Here the target is an aminotransferase class III-fold pyridoxal phosphate-dependent enzyme from bacteria, and the sequence may be just one domain of it.

Target sequence: MGRTGKWFAHQWADIVPDVMTLAKGLAGGLPIPRPPAEIEPGADAVAVLAGRARVMTVSGEDATRPFVEGARQALDVARRRGIRIAVLKEGSPSCGSGYVYDGSFSGRRLPGVGVTARLLAEAGVRVFSEHQWAEAAACLARLEAGDGV

Starting binder, a 67-residue minibinder: QDWVIFLDKNNGGKLKAYILNPSDYKEAIKILYKLAKDRGYVPTPSYKEVDGELEIIIEKNDKKKSQ

In silico complex, binder last:
Amino acid sequence: MGRTGKWFAHQWADIVPDVMTLAKGLAGGLPIPRPPAEIEPGADAVAVLAGRARVMTVSGEDATRPFVEGARQALDVARRRGIRIAVLKEGSPSCGSGYVYDGSFSGRRLPGVGVTARLLAEAGVRVFSEHQWAEAAACLARLEAGDGV
Amino acid sequence: QDWVIFLDKNNGGKLKAYILNPSDYKEAIKILYKLAKDRGYVPTPSYKEVDGELEIIIEKNDKKKSQ
Repeated sequence: MGRTGKWFAHQWADIVPDVMTLAKGLAGGLPIPRPPAEIEPGADAVAVLAGRARVMTVSGEDATRPFVEGARQALDVARRRGIRIAVLKEGSPSCGSGYVYDGSFSGRRLPGVGVTARLLAEAGVRVFSEHQWAEAAACLARLEAGDGV
Repeated sequence: QDWVIFLDKNNGGKLKAYILNPSDYKEAIKILYKLAKDRGYVPTPSYKEVDGELEIIIEKNDKKKSQ
């Protein structure tokens, strides 16, 4: 049965439990890095992707491989689906698009991008942060009207 | 910190999104809500798994019955 649609915030609250059930299944099938991590001091996403630098956890473990693999998996999804626009969490070593942390686990920020954001941008995907959702929406509207981004 | 929202422009007037990293889905859903509201997409979102990814579809409701 079709429903006359008005979009209400409560409708999104109704789908969260079902989305979380699907999300739990997906997480069970894919490794997901958990500990806080930063690109090591003095390095950037380009160096990490080139194998010249590392992503380190707060406990001192080398997390480079899962971050690079996660970035490549995200790029693969974007290519398979013809994705032109991504909205990413800000500030992480994978997804920062305006800044990353400096590798000291002190909260100090540097201009920069995470490894996933870098790979997506190199592939021509327009990358926006969680704080730029309005800009992402404007970009989508231009694509829907037939303009290039 | 590691969620990603992909927006698919080839959806025939629907907003399609793919969310990666299930640990932060609530945060990503809130961002999608703001984006959809700003663009005038109205209907109840639907969701499913497609090729191991969470697909969320938000359709415009134009008050004309779909055939």

The structures and binding outcomes below are all computational estimates derived from predicted interfaces; nothing here has been measured in the lab.

### Round 1: methionine in place of Glu53

The reference here was the starting design. The variant with methionine in place of Glu53 showed improved predicted binding to the target, so it became the new reference. Residue 53 is on the binder's fourth strand. Glu53 lay against the target's Val77 and formed salt bridges with the target's Arg80 and Arg81. Methionine gave up both salt bridges but still touched Val77 and Arg81. A likely reason is that a flexible, nonpolar side chain suits Val77 better than a charged one. The binder's Asp51 was still there to pair with Arg81.

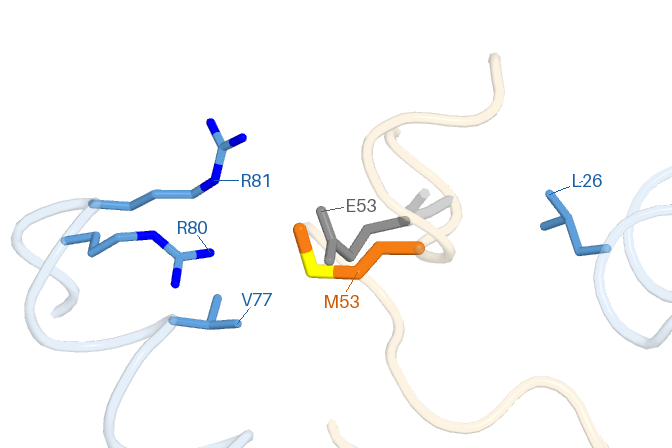
Close-up of methionine (orange) in place of Glu53 (gray), with the target's Leu26, Val77, Arg80 and Arg81 in blue. In every panel, a dashed line is a polar contact in that particular model; only those that persist from model to model count as bonds in the text.

### Round 2: glutamate in place of Asp2

A note on glutamate in place of Asp2: it was predicted to leave affinity for the target about as it was, and the reference stayed put. Asp2 is in the loop before the binder's first strand. It formed a salt bridge with the target's Arg34, hydrogen-bonded to Ser92, and touched Lys89 and Cys95. Glutamate lost the salt bridge and the hydrogen bond but stayed in contact with Lys89, Ser92 and Cys95. The level result suggests that the two lost polar contacts added little to the predicted binding.

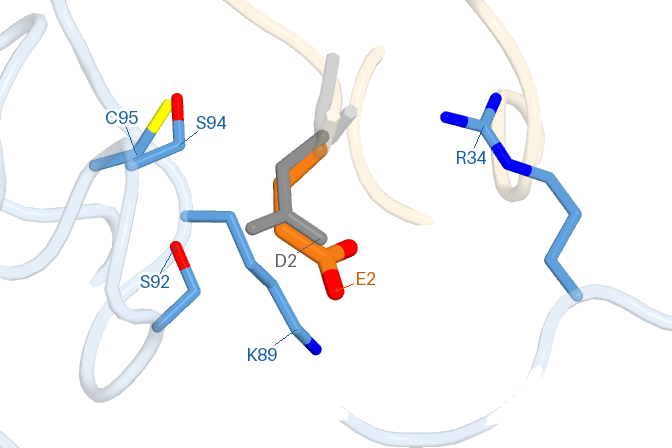
Close-up of glutamate in place of Asp2, with the target's Arg34, Lys89, Ser92, Ser94 and Cys95.

### Round 3: alanine in place of Arg39

In simulations of the complex, the variant with alanine in place of Arg39 was predicted to bind about as favorably as the reference, which was kept. Arg39 is near the end of the binder's helix, where it touched the target's Ala137 and formed a salt bridge with Glu144. Alanine still reached Ala137 but, being small and uncharged, could not keep the salt bridge. The tie suggests that this charge pair, too, contributed little to the predicted binding.

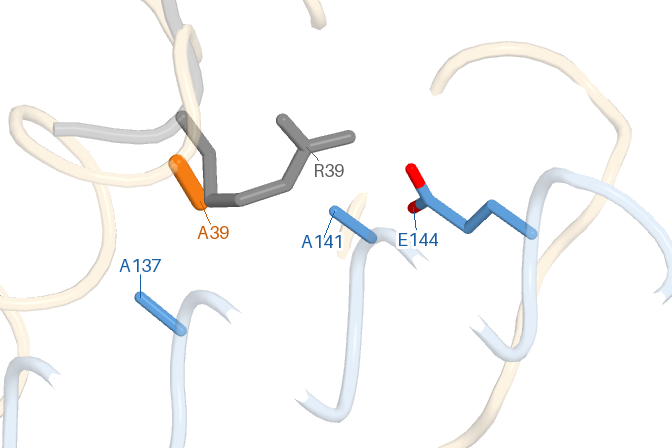
Close-up of alanine in place of Arg39, with the target's Ala137, Ala141 and Glu144.

### Round 4: leucine in place of Phe6

The variant with leucine in place of Phe6 showed essentially unchanged predicted binding, so the reference stood. Phe6 is on the binder's first strand and reached into a greasy patch of the target: Ala74, Val77, Ala78, Ile83, Ala86 and Leu120. Leucine kept only Val77 and Ile83 from that group. It is smaller and not aromatic, but it is still hydrophobic, and that may be the property that matters most here.

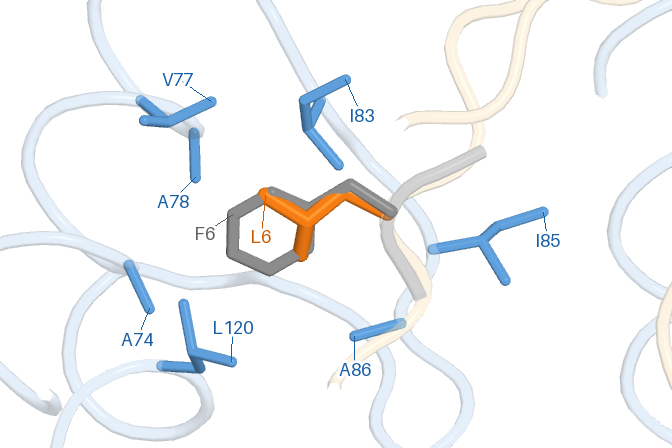
Close-up of leucine in place of Phe6, with the target's Ala74, Val77, Ala78, Ile83, Ile85, Ala86 and Leu120.

### Round 5: valine in place of Ile5, asparagine in place of Tyr47

Note on the pair, valine in place of Ile5 and asparagine in place of Tyr47: together they were predicted to weaken affinity for the target by a large margin, and the reference was kept. Ile5, on the first strand, paired backbone to backbone with the target's Val87. Valine kept that pairing, but its side chain now met Trp133 instead of Val87. On the third strand, Tyr47 had covered the target's Asp18, Val19 and Leu22, while asparagine held no lasting contact. The whole binder also shifted on the target. Losing the large aromatic ring at 47 is a plausible cause, but the two replacements were never separated.

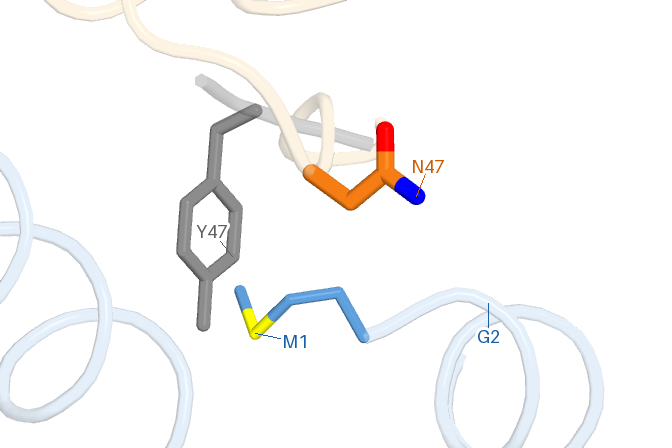
Close-up of asparagine in place of Tyr47, with the old binder laid onto the new pose and the target's Met1 and Gly2 shown.

### Round 6: valine in place of Leu20

In the modelled complex, the variant with valine in place of Leu20 was predicted to bind less favorably than the reference, which stayed as it was. Leu20 is on the binder's second strand, where its side chain rested on the target's Ala74. Valine, one carbon shorter, made no steady contact with the target. The simplest inference is that it no longer reached Ala74.

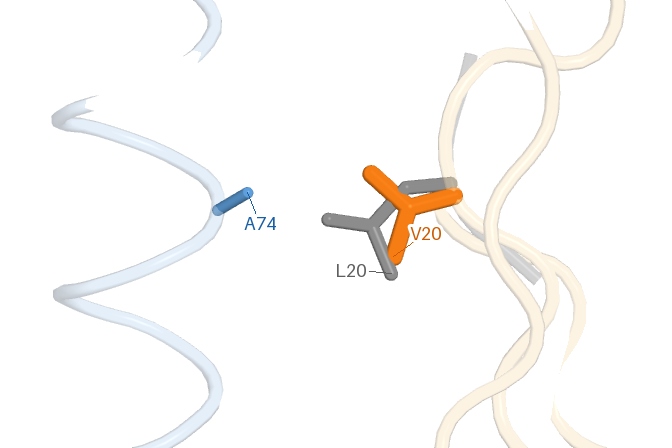
Close-up of valine in place of Leu20, with the target's Ala74.

### Round 7: threonine in place of Leu35, glutamate in place of Leu54

The variant with threonine in place of Leu35 and glutamate in place of Leu54 showed much reduced predicted binding, and the reference was kept. Leu35, on the helix, had touched the target's Ala137; threonine met Trp133 instead. Leu54, on the fourth strand, had covered the target's Leu22, while glutamate only grazed Met20. The binder's pose moved as well. A charged side chain is a poor match for a nonpolar neighbor such as Leu22, which may explain part of the drop, but the share owed to each replacement is unknown.

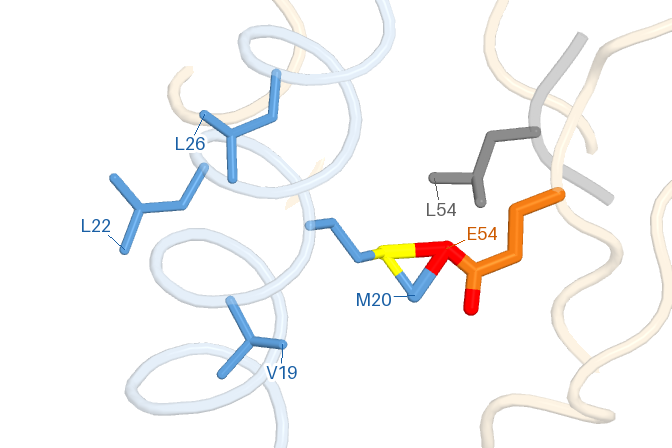
Close-up of glutamate in place of Leu54, with the target's Val19, Met20, Leu22 and Leu26.

### Round 8: serine in place of Gln1, phenylalanine in place of Leu20

Note on serine in place of Gln1 together with phenylalanine in place of Leu20: the pair was predicted to leave affinity for the target about level, so the reference did not change. At the binder's first residue, Gln1 had hydrogen-bonded through its backbone to the target's Arg34 and through its side chain to the backbone of Pro66. Serine had only a marginal contact with Lys89. Phenylalanine at 20 kept Ala74 and added Gln73. Nearby, the binder's Trp3 gained backbone pairing with the target's Lys89. These gains and losses may have balanced out, though the contacts can't prove it.

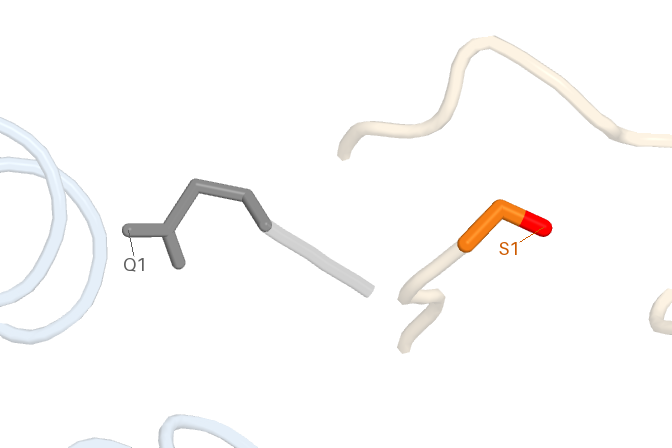
Close-up of serine in place of Gln1, with the old binder laid onto the new pose and no target residue close enough to be drawn.

### Round 9: glutamate in place of Tyr33

In simulations of the complex, the variant with glutamate in place of Tyr33 was predicted to bind about as favorably as the reference, which was retained. Tyr33 is on the binder's helix, against the target's Trp12. Glutamate touched Trp12 too, despite swapping an aromatic ring for a negative charge. Keeping that contact may be why the prediction held steady.

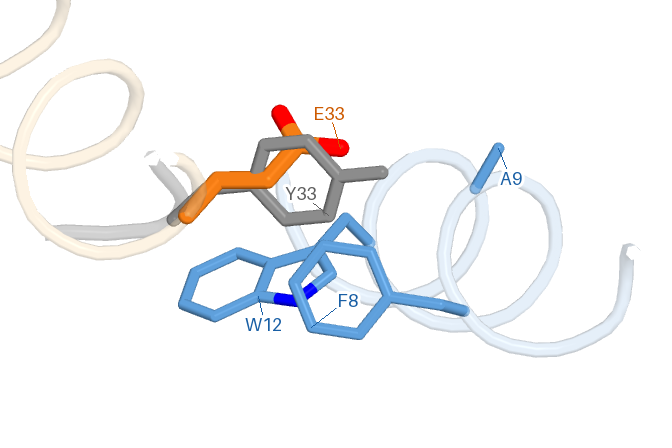
Close-up of glutamate in place of Tyr33, with the target's Phe8, Ala9 and Trp12.

### Round 10: threonine in place of Ser46

The variant with threonine in place of Ser46 showed roughly unchanged predicted binding, leaving the reference in place. Ser46 is on the binder's third strand and had only a fleeting contact with the target's Thr4. Threonine, a similar small polar residue, had no steady contact at all. With so little contact to lose, a flat result is unsurprising.

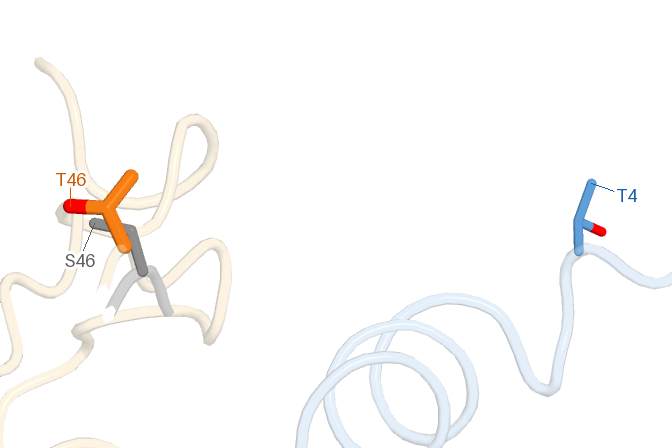
Close-up of threonine in place of Ser46, with the target's Thr4.

### Round 11: asparagine in place of Pro43, aspartate in place of Asn61

Note on asparagine in place of Pro43 together with aspartate in place of Asn61: the pair was predicted to improve affinity for the target, and both were carried into the new reference. Both positions are in binder loops. Pro43 had touched the target's Ala9, and asparagine did not. Residue 61 had no steady target contact before or after. Elsewhere, the binder's Asp51 gained a salt bridge with the target's Arg80, and Tyr47 exchanged Leu22 for Ile15. The new salt bridge may have helped, but the contacts don't show how either replacement produced it.

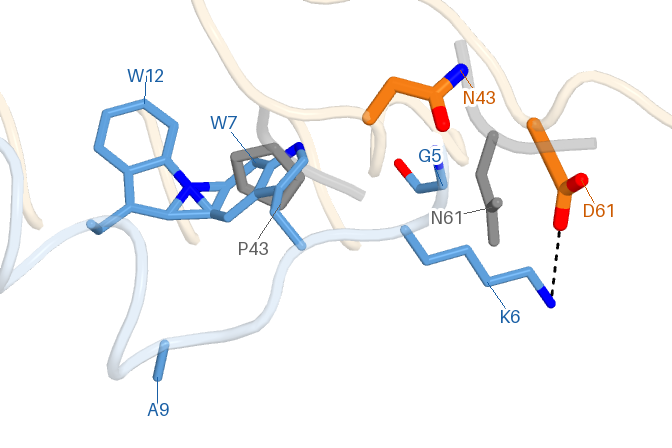
Close-up of asparagine in place of Pro43 and aspartate in place of Asn61, with the target's Gly5, Lys6, Trp7, Ala9 and Trp12.

### Round 12: glutamate in place of Asp2, on the newer reference

In the modelled complex, the variant with glutamate in place of Asp2 was predicted to bind about as favorably as the updated reference, which stayed. As in round 2, glutamate gave up the salt bridge with the target's Arg34 and the hydrogen bond to Ser92, while keeping contact with Lys89, Ser92 and Cys95. The binder's Asp51 also lost its salt bridge with Arg80. A second tie fits the earlier inference that the polar contacts at position 2 count for little in the prediction.

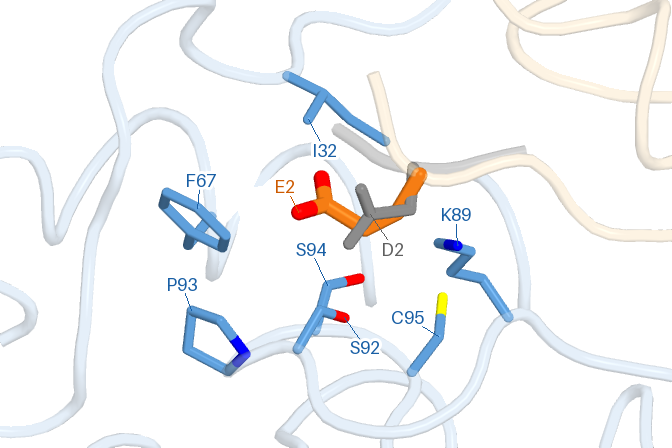
Close-up of glutamate in place of Asp2 on the newer reference, with the target's Ile32, Phe67, Lys89, Ser92, Pro93, Ser94 and Cys95.

### Round 13: leucine in place of Asn43

The variant with leucine in place of Asn43 showed reduced predicted binding, so asparagine stayed in the reference. Neither side chain made a steady contact with the target from this loop, and the only other change was that the binder's Tyr47 regained the target's Leu22. Direct contacts therefore don't explain the drop. One possibility is that a greasy leucine with no target partner is less suitable here than a polar asparagine.

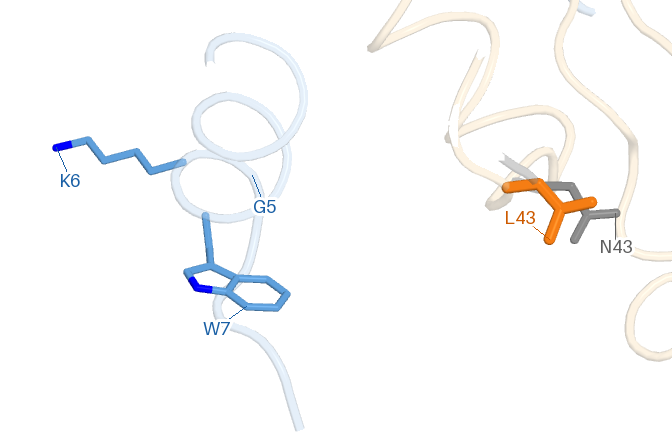
Close-up of leucine in place of Asn43, with the target's Gly5, Lys6 and Trp7.

### Round 14: alanine in place of Pro22

Note on alanine in place of Pro22: it was predicted to improve affinity for the target, and it joined the reference. Pro22 is in the loop leading into the binder's helix, where it touched the target's Ala23 and Leu26. The smaller alanine only brushed Ala23. Meanwhile, the binder's Trp3 gained contact with Val87 and backbone pairing with Lys89, and Leu54 moved from Leu22 to Val19. Trp3 made the same gains in round 8 without a better outcome, so they are not a full explanation.

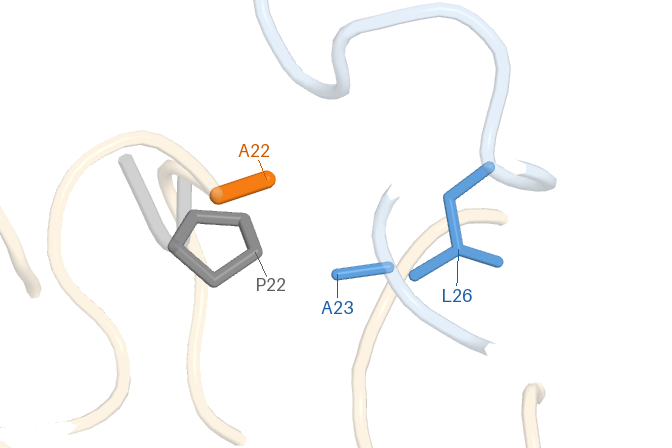
Close-up of alanine in place of Pro22, with the target's Ala23 and Leu26.

### Round 15: isoleucine in place of Leu20, asparagine in place of Leu32

In simulations of the complex, the variant with isoleucine in place of Leu20 and asparagine in place of Leu32 was predicted to bind less favorably than the reference, which was kept. Leu20 had touched the target's Ala74, and Leu32, on the helix, had covered Trp12. Neither new side chain held a steady contact. Losing nonpolar contact at both sites is a likely reason, though the result can't be divided between them.

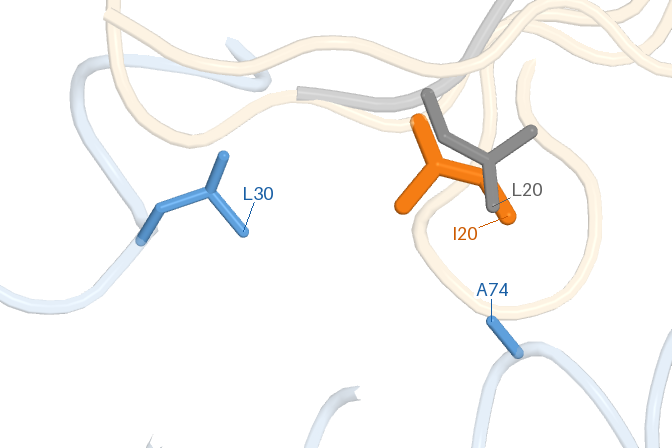
Close-up of isoleucine in place of Leu20, with the target's Leu30 and Ala74.

### Round 16: histidine in place of Asp2

The variant with histidine in place of Asp2 showed about the same predicted binding as the reference, which was not replaced. Asp2 now hydrogen-bonded to the target's Ser92 and touched Cys95. Histidine lost both and rested on Arg34 instead. Since the acid could be removed without a predicted cost, a negative charge doesn't seem to be essential here.

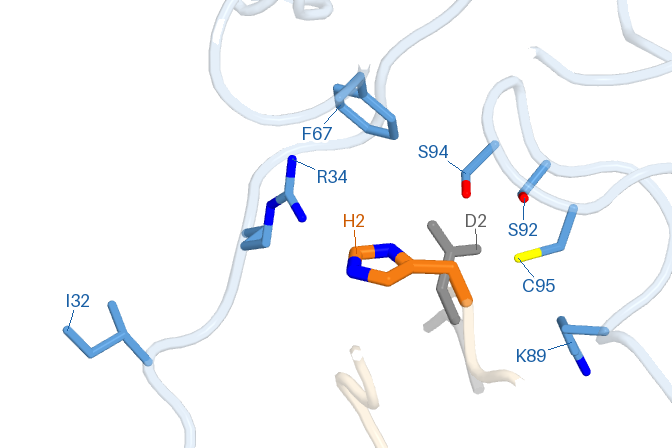
Close-up of histidine in place of Asp2, with the target's Ile32, Arg34, Phe67, Lys89, Ser92, Ser94 and Cys95.

### Where the design ended up

The best design overall was the reference from round 14. It carries methionine at 53, asparagine at 43, aspartate at 61 and alanine at 22, and its predicted binding was far better than the starting design's.

Final binder: QDWVIFLDKNNGGKLKAYILNASDYKEAIKILYKLAKDRGYVNTPSYKEVDGMLEIIIEKDDKKKSQ

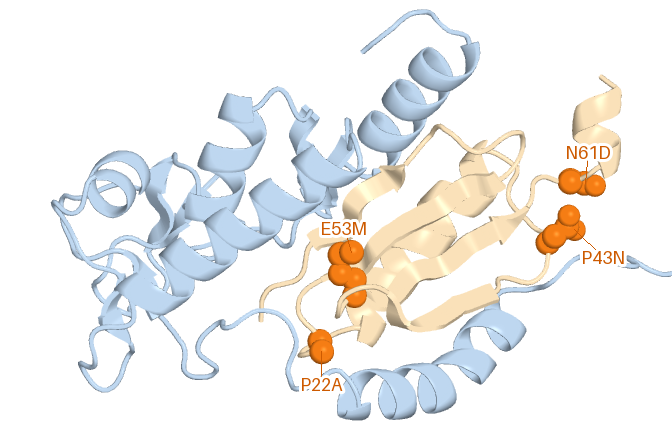
The whole final complex, with the target in pale blue, the binder in pale orange, and the side chains that differ from the start as orange spheres.

### What this target wants from a binder

The predictions favor a mostly nonpolar interface with a few well-placed charges. The binder's first strand pairs through its backbone at Ile5 and Leu7 with the target's Val87 and Ile85, while position 6 faces a greasy patch and did equally well with phenylalanine or leucine. At position 20, leucine is the safe choice for reaching Ala74. Valine did worse there, isoleucine was in a pair that did worse, and phenylalanine was in a pair that held level.

The helix should offer nonpolar side chains such as Leu32 to the target's Trp12, though glutamate was tolerated at 33. Tyr47 and Leu54 cover the target's Val19 and its neighbors. Polar or charged replacements there came with large predicted losses, but always alongside a second change.

For charge, Asp51 meets the target's Arg80 and Arg81, and Glu27 meets Lys89. More charge isn't automatically better: methionine beat glutamate at 53. Positions 2, 39 and 46 tolerated every replacement tried, so they look like poor places to seek large gains. In the loops, the predictions favor alanine over proline at 22 and asparagine over leucine at 43. The things to avoid are valine at 20, probably polar or charged side chains at 47 and 54, and judging a replacement only by the contacts it gains or loses.